# A helical minibinder against a Bacillota thioesterase

The target is a Bacillota protein annotated as multifunctional acyl-CoA thioesterase I, protease I and lysophospholipase L1. The sequence used here may be one domain of it. Its site is a patch of helices and loops mixing aromatic and charged side chains.

Target sequence: MIFKHMDRIVFAGDSVTDMESAQPVGEGLFENVGKSYVRIVENMLSAFYPEVYIRVTNSGISGNTSRDLLQRFDRDVVSLNPDWVSICIGINDVWRQFDSPAMPDVQVSPEEYRSNVEQMILSVKDNVKGVFLMTPYYMEPNAEDWMRKRMDTYGAICRELAEKYGCCFIDLQAVFNDYFQYRHSSYIAWDRIHPNQIGATVIARAFLEKCGFDYNHRPGEE

The binder has 64 residues, arranged as two helices joined by a loop.

Starting design: SIKEELESIKSELMAIFYGAAREIKYLEDQGYTNKSPEIKELDKMQKEAFSKIVAVNYELDLLN

Folding the sequences together gives this model.
Amino acid sequence: MIFKHMDRIVFAGDSVTDMESAQPVGEGLFENVGKSYVRIVENMLSAFYPEVYIRVTNSGISGNTSRDLLQRFDRDVVSLNPDWVSICIGINDVWRQFDSPAMPDVQVSPEEYRSNVEQMILSVKDNVKGVFLMTPYYMEPNAEDWMRKRMDTYGAICRELAEKYGCCFIDLQAVFNDYFQYRHSSYIAWDRIHPNQIGATVIARAFLEKCGFDYNHRPGEE
Amino acid sequence: SIKEELESIKSELMAIFYGAAREIKYLEDQGYTNKSPEIKELDKMQKEAFSKIVAVNYELDLLN
Repeated sequence: MIFKHMDRIVFAGDSVTDMESAQPVGEGLFENVGKSYVRIVENMLSAFYPEVYIRVTNSGISGNTSRDLLQRFDRDVVSLNPDWVSICIGINDVWRQFDSPAMPDVQVSPEEYRSNVEQMILSVKDNVKGVFLMTPYYMEPNAEDWMRKRMDTYGAICRELAEKYGCCFIDLQAVFNDYFQYRHSSYIAWDRIHPNQIGATVIARAFLEKCGFDYNHRPGEE
Repeated sequence: SIKEELESIKSELMAIFYGAAREIKYLEDQGYTNKSPEIKELDKMQKEAFSKIVAVNYELDLLN
């Protein structure tokens, strides 16, 4: 497991990350990480690795595009002095093209998305132990669906940037596509995007696998 | 107004979209699979509703 004692992990994203996290970012009383996959990651790390104090911060804000996240990234991520940063953004960059299709000013093009995500990676990469880059996704197994195809374009940008900068890459589209071999997306989400707790657990499992999480870890029995 | 009529149509399409999702989940809880004809038909209905929602969103944007 890659995290060390007292490491701070900051999760940056949108509604998929936020899910009732405390505001402003980094503030609040008990239970400040919300109810998303971030909460499940914190629960698993803290329950299985109590000898490794890991500080989890949820910096998700519902509705954010990559443009919105970039504008607040210094305040809500960089200023927290993280040891690790996880970025999951782009669902709204694509979704604005479907819920506001004739309003280009609220949309984020693939070119702008690449620039925004690249700038966020560059702002932290020399000061952190690693960056996780998680793709946006649409819970549709047919790759020819026009929203799924558009989402895949943004996911490909994430893959390219993760390769360029040595990020820990998590392909959430592939993770969900594997799940959909067994169950329709309606089992884990109402709108093919916002997961229930089962879908949040699928995301959390994918993240924990990249961290080298050991389900057989027994603290105090080295 | 045309805007109010489009918003009403969008609301009906959204009800079809989320209603299909709910019915699919109910059938899965009863042991139906994603290969079942019943679930495939509901999935098709949901996607058709989504395509119509996008078209309505386009028309609503032009009115703003």

All structures and binding changes here are computed from modelled interfaces, and none is measured. Each round applies one or more swaps to the best design so far.

## The middle of helix 2

Round 1 tries p.Ser51Asp, replacing a binder serine that has no lasting contact with the target. The computed result is weaker binding, so the starting design stays. The variant has no reliably placed interface. Possibly a carboxylate is costly to shield from water beside the target's aromatic Tyr138 and Trp146.

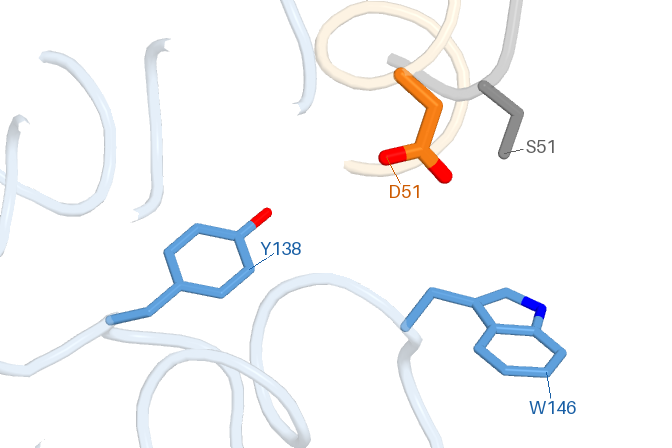
The p.Ser51Asp swap near target Tyr138 and Trp146, with the old side chain gray, the new one orange and target residues blue. In every panel, a dashed line is a polar contact in that particular model; the text counts only contacts that most of the models share.

Round 2 tries p.Gln46Glu/p.Ser51Tyr. Binder Gln46 hydrogen-bonds to target Arg192, while Ser51 has no steady partner. With this pair, the binder is predicted to bind far more avidly, and both swaps are carried forward.

Glu46 forms a salt bridge with target Arg192. Tyr51 rests against target Phe98, Asp145 and Trp146, and hydrogen-bonds to Asp145 and the Met147 backbone. Elsewhere, binder Tyr18 loses contact with target Asp191. The tyrosine plausibly fills space that serine cannot reach, although this round alone cannot separate the two swaps.

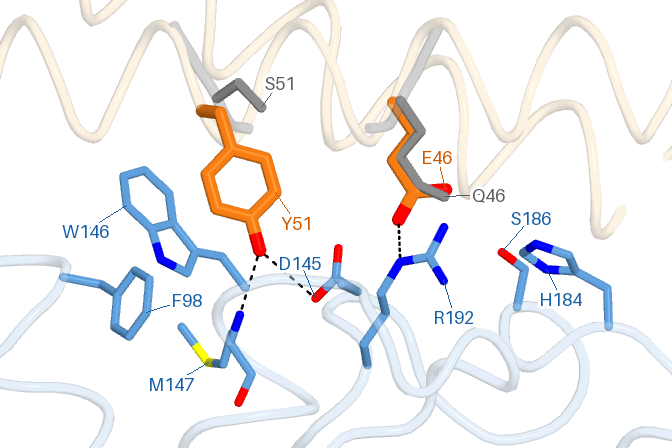
The p.Gln46Glu/p.Ser51Tyr swaps with target Phe98, Asp145, Trp146, Met147 and Arg192.

## The C-terminal end of helix 2

Round 3 tries p.Asp61Leu. Binder Asp61 lies against target Ser100, Ala102 and Met103 and hydrogen-bonds to the Ala102 backbone. Judged against the best design so far, the swap confers greatly diminished predicted binding and is dropped. No dependable pose emerges. Leucine cannot accept a hydrogen bond, which may cost this end of the helix its anchor.

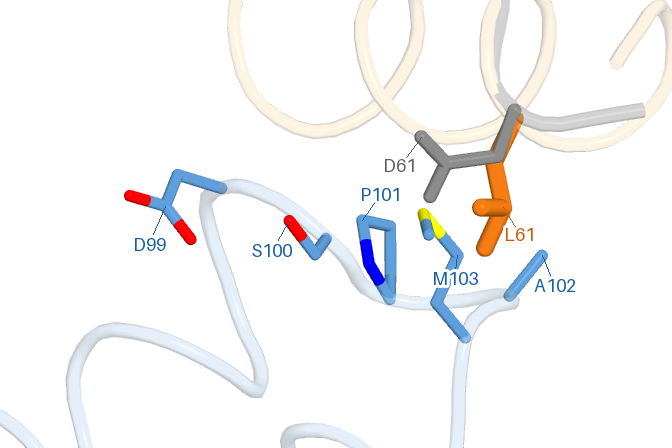
The p.Asp61Leu variant overlaid on the earlier pose, beside target Asp99 through Met103.

Round 4 tries p.Asn57Arg/p.Tyr58Leu. Binder Asn57 hydrogen-bonds to the target's Phe98 backbone and touches Asp99 and Pro101, while binder Tyr58 covers target Pro101 and Ala102. The variant is expected to be much less able to bind and is set aside. Its placement is uncertain. Arginine may be too long for the backbone bond, or leucine may miss the fit of a flat ring against proline.

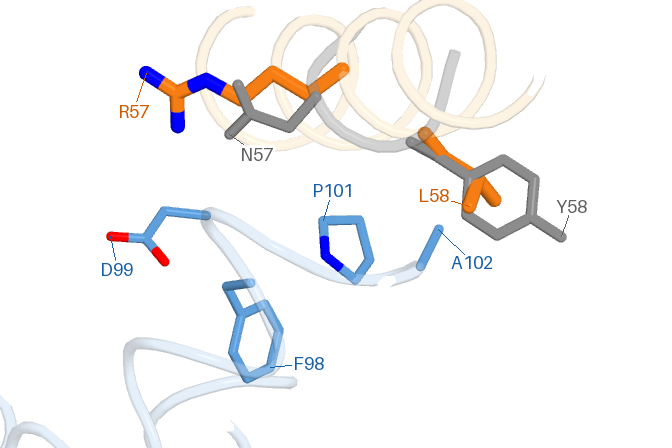
The p.Asn57Arg/p.Tyr58Leu swaps with target Phe98, Asp99, Pro101 and Ala102.

Round 5 tries p.Lys25Pro/p.Glu46Leu/p.Asn57Phe/p.Asp61Tyr. Binder Lys25 leans on target Ser186 and Tyr187, Glu46 pairs with target Arg192, and Asn57 and Asp61 bond to the target backbone. What the set does in the model is sharply reduce binding, so it is discarded. No trustworthy contacts can be read. Proline may distort helix 1, and the other swaps replace polar partners with greasier groups, but the blame cannot be divided.

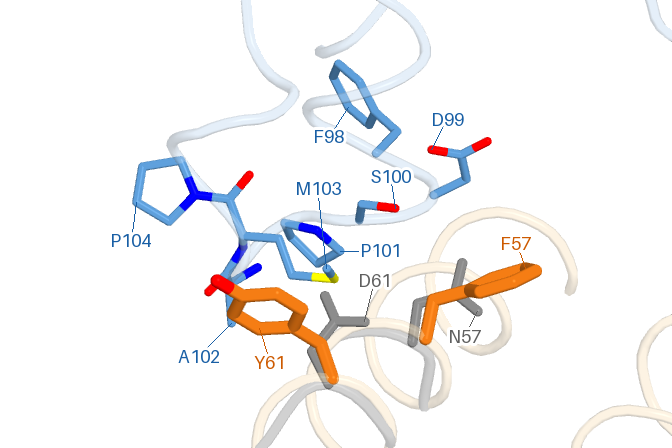
The p.Asn57Phe/p.Asp61Tyr swaps overlaid on the earlier pose, beside target Phe98 through Pro104.

## Facing target Phe98 and the Trp190 to Arg192 loop

Round 6 tries p.Arg22Lys in helix 1, where binder Arg22 currently has no stable target contact. Computed binding is essentially unaltered, and arginine stays. Lys22 does settle against target Trp190, but that contact apparently adds little.

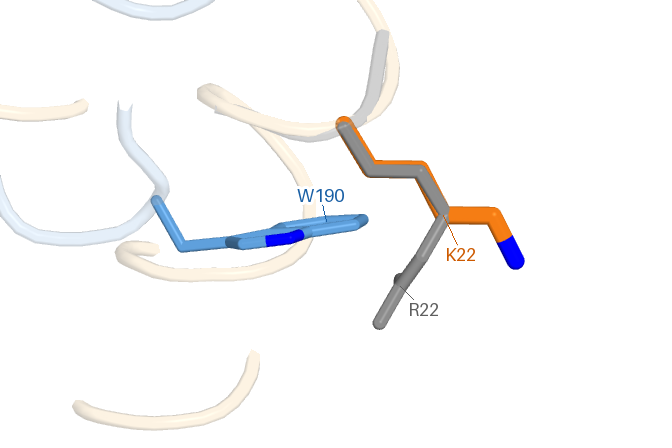
The p.Arg22Lys swap beside target Trp190.

Round 7 tries p.Phe17His/p.Lys47Met/p.Tyr58Met/p.Leu62Phe. Binder Phe17 touches target Asp191, and Lys47 forms a salt bridge with target Glu140 while lying along target Arg192. Binder Tyr58 covers target Pro101 and Ala102, and Leu62 grazes the latter. With these swaps, the modelled binder binds far less avidly, and none is kept. No convincing arrangement appears. Losing the salt bridge or the Tyr58 ring could contribute, though neither loss is isolated here.

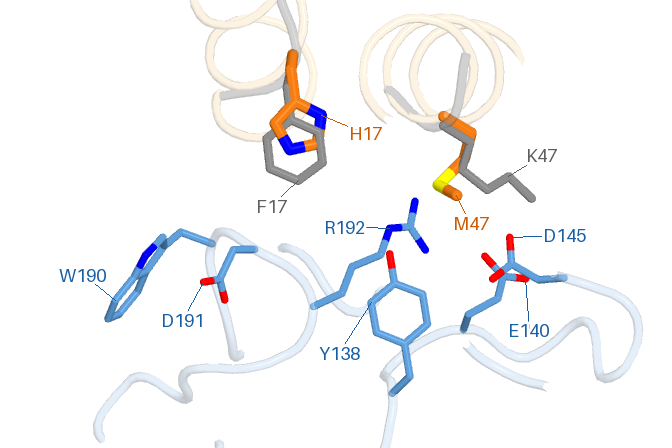
The p.Phe17His/p.Lys47Met swaps overlaid on the earlier pose, near target Glu140, Trp190, Asp191 and Arg192.

Round 8 tries p.Phe50Gly. Binder Phe50 nestles against target Phe98 and Met147. Compared with the best design so far, the swap confers much poorer predicted binding, so phenylalanine stays. The complex has no settled geometry. Glycine probably leaves a hydrophobic patch uncovered and may also loosen the helix.

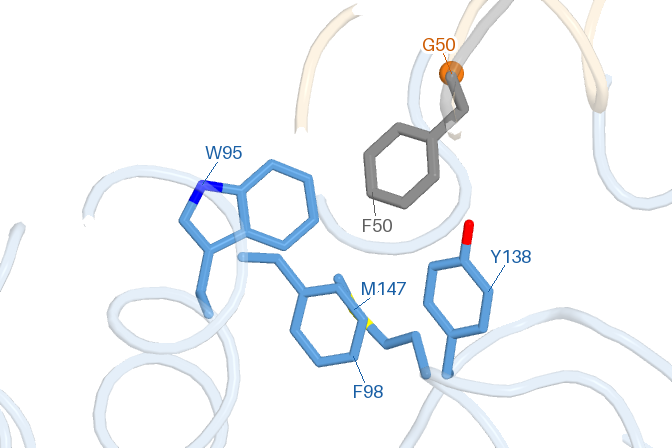
The p.Phe50Gly variant overlaid on the earlier pose, with target Trp95, Phe98, Tyr138 and Met147.

Round 9 tries p.Glu46Gln, restoring the original residue where binder Glu46 has a salt bridge to target Arg192. The variant is expected to be better able to bind and becomes the best design so far.

Gln46 hydrogen-bonds to target Arg192, while binder Glu28 loses a bond to the target's Tyr187 backbone. These contacts do not explain the gain, though a neutral amide may be cheaper to bury. Tyr51 is now the only difference from the start, so it accounts for the net predicted improvement to this point.

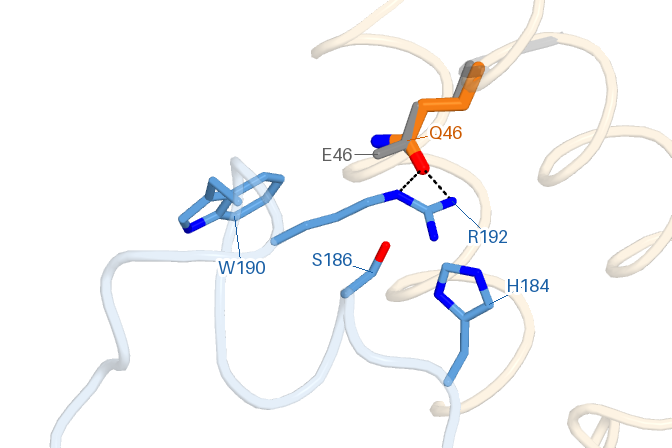
The p.Glu46Gln swap with target His184, Ser186, Trp190 and Arg192.

Round 10 tries p.Phe17Tyr/p.Lys40Ile/p.Tyr51Asp/p.Lys52Gln. Binder Phe17 meets target Asp191, Tyr51 engages target Phe98 and Asp145 through Met147, and neither lysine has a regular partner. What this combination does is cut predicted binding heavily, and it is rejected. No clear binding mode remains. Asp51 is a reasonable suspect, given round 1 and possible repulsion from target Asp145, but the other swaps may contribute.

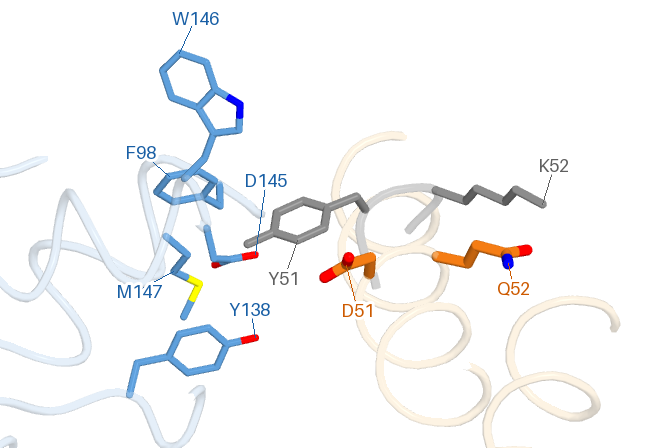
The p.Tyr51Asp/p.Lys52Gln swaps with target Phe98, Tyr138, Asp145, Trp146 and Met147.

## Around target His184

Round 11 tries p.Ala21Asp/p.Glu28Arg. Binder Ala21 brushes target Ser186 and Trp190, and Glu28 sits against target His184 and hydrogen-bonds to its backbone. The computed result is much weaker binding, and the pair is dropped. The model cannot place the binder with confidence. Aspartate may bring charge into a tight spot, or arginine may fail to reproduce the backbone bond.

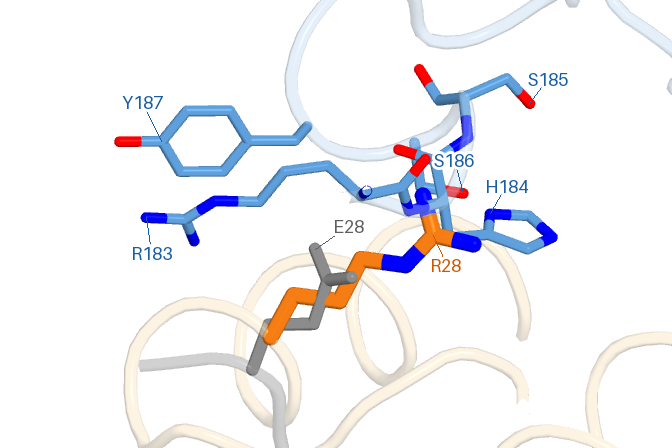
The p.Glu28Arg swap overlaid on the earlier pose, beside target Arg183 through Tyr187.

Round 12 tries p.Arg22Met/p.Asn34Gln/p.Gln46Asp/p.Asn57Asp. Binder Arg22 has no steady partner, while Asn34, in the connecting loop, bonds to the target's Phe180 backbone and touches Arg183 and His184. Binder Gln46 and Asn57 bond to target Arg192 and the Phe98 backbone, respectively. With this set, the binder is predicted to bind far less avidly, so nothing carries forward. The pose is unresolved. Altered reach at positions 34 and 46, or loss of the amide donor at 57, might disrupt hydrogen bonding.

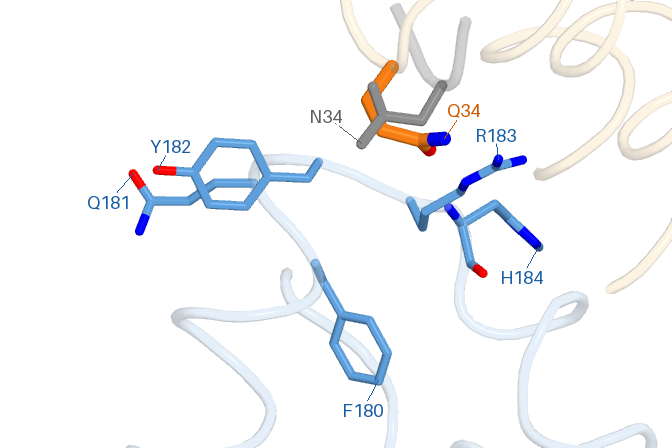
The p.Asn34Gln swap beside target Phe180 through His184.

Round 13 tries p.Asp29Ala/p.Ile39Thr. Binder Asp29 skims target Tyr187, and Ile39 rests on target His184. Judged against the best design so far, the pair confers no appreciable change in modelled binding and is not adopted. Ala29 has no persistent contact and Thr39 still meets target His184, suggesting some tolerance at both positions.

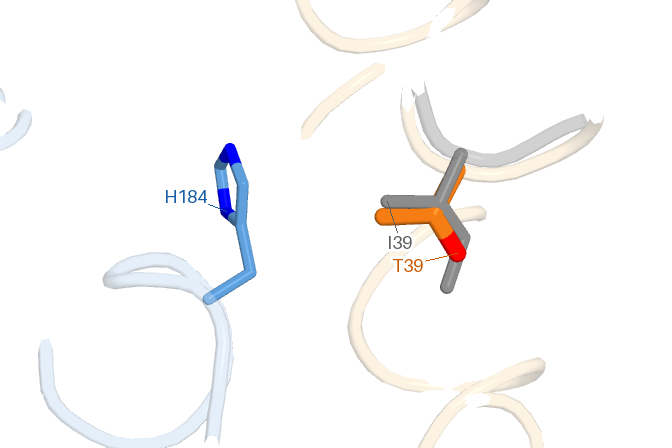
The p.Ile39Thr swap beside target His184.

Round 14 tries p.Asp43Ala/p.Val54Ala. Binder Asp43 touches and hydrogen-bonds to target His184 and forms a salt bridge with target Arg192, while sitting near the target's like-charged Glu140. Binder Val54 contacts target Phe98. The variant is expected to be far less able to bind and is discarded. No reliable interface is found. Any relief of repulsion seems outweighed by lost polar bonds, lost hydrophobic contact or both.

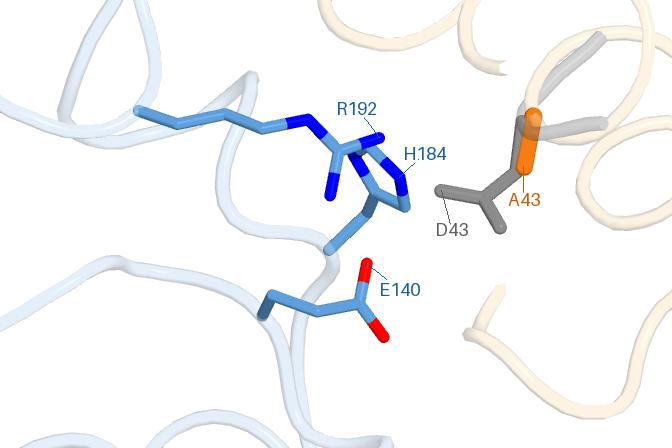
The p.Asp43Ala swap overlaid on the earlier pose, with target Glu140, His184 and Arg192.

Round 15 tries p.Arg22Lys/p.Glu28Gln/p.Asn34Leu/p.Lys47Ser. Binder Arg22 lacks a steady contact, Glu28 and Asn34 bond to the target backbone at His184 and Phe180, respectively, and Lys47 pairs with target Glu140 and touches target Arg192. What these swaps do together is boost predicted binding, and all are kept.

Gln28 retains the backbone bond, adds a hydrogen bond to target Ser186 and touches target Tyr187. Leu34 lies against target Tyr182, Arg183 and His184. Ser47 hydrogen-bonds to target Arg192, and Lys22 has no lasting partner.

Elsewhere, the binder's Lys25 backbone bonds to target Ser186, Gln46 settles against target Arg192, and Tyr51 gains a bond to the target's Trp146 backbone. Binder Ile39 loses contact with target His184. A closer overall fit may outweigh the lost salt bridge and loop hydrogen bond, but no single swap can be credited.

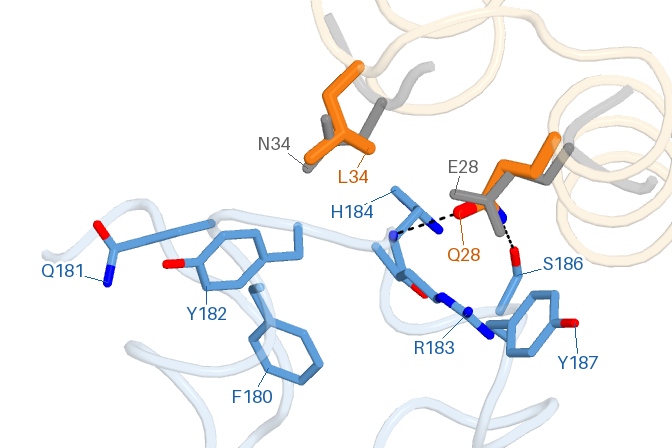
The p.Glu28Gln/p.Asn34Leu swaps with target Phe180 through His184, Ser186 and Tyr187.

## The whole interface

The overall best design comes from round 15 and carries p.Arg22Lys/p.Glu28Gln/p.Asn34Leu/p.Lys47Ser/p.Ser51Tyr. It is predicted to bind far better than the starting design, with a confidently modelled interface.

Final design: SIKEELESIKSELMAIFYGAAKEIKYLQDQGYTLKSPEIKELDKMQSEAFYKIVAVNYELDLLN

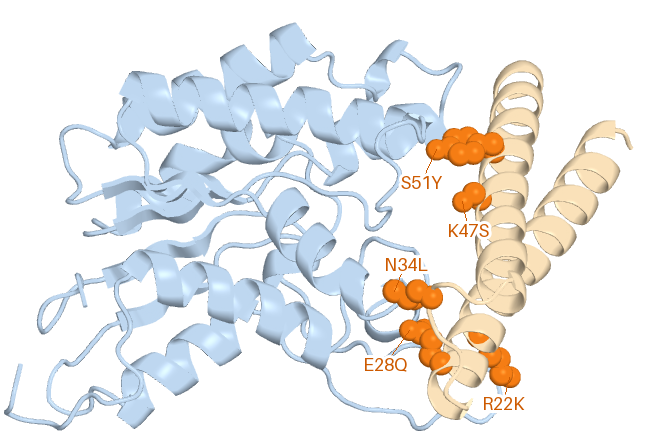
The final complex, with the target pale blue, the binder pale orange and side chains that differ from the start as orange spheres.

The predictions most clearly favor aromatic residues in the middle of helix 2: Phe50 against target Phe98 and Met147, and Tyr51 offering both a ring and a hydroxyl around target Asp145 and Trp146. Single swaps also support Asp61 over leucine at the target's Ala102 backbone, and neutral Gln46 over glutamate beside target Arg192.

Evidence from combined swaps is less specific. It favors keeping the binder's acidic Asp43 by target His184 and Arg192, and its hydrophobic Val54, amide Asn57 and aromatic Tyr58 along target Phe98 to Ala102. The binder's polar Gln28, nonpolar Leu34 and small Ser47 are favored as part of a group.

The predictions disfavor aspartate at binder position 51, glycine at 50 and leucine at 61. More tentatively, they argue against proline within helix 1, charge at position 21 and replacing Asn57. An extra salt bridge is not automatically a gain at this site, which appears to prefer aromatic packing supported by well-placed hydrogen bonds.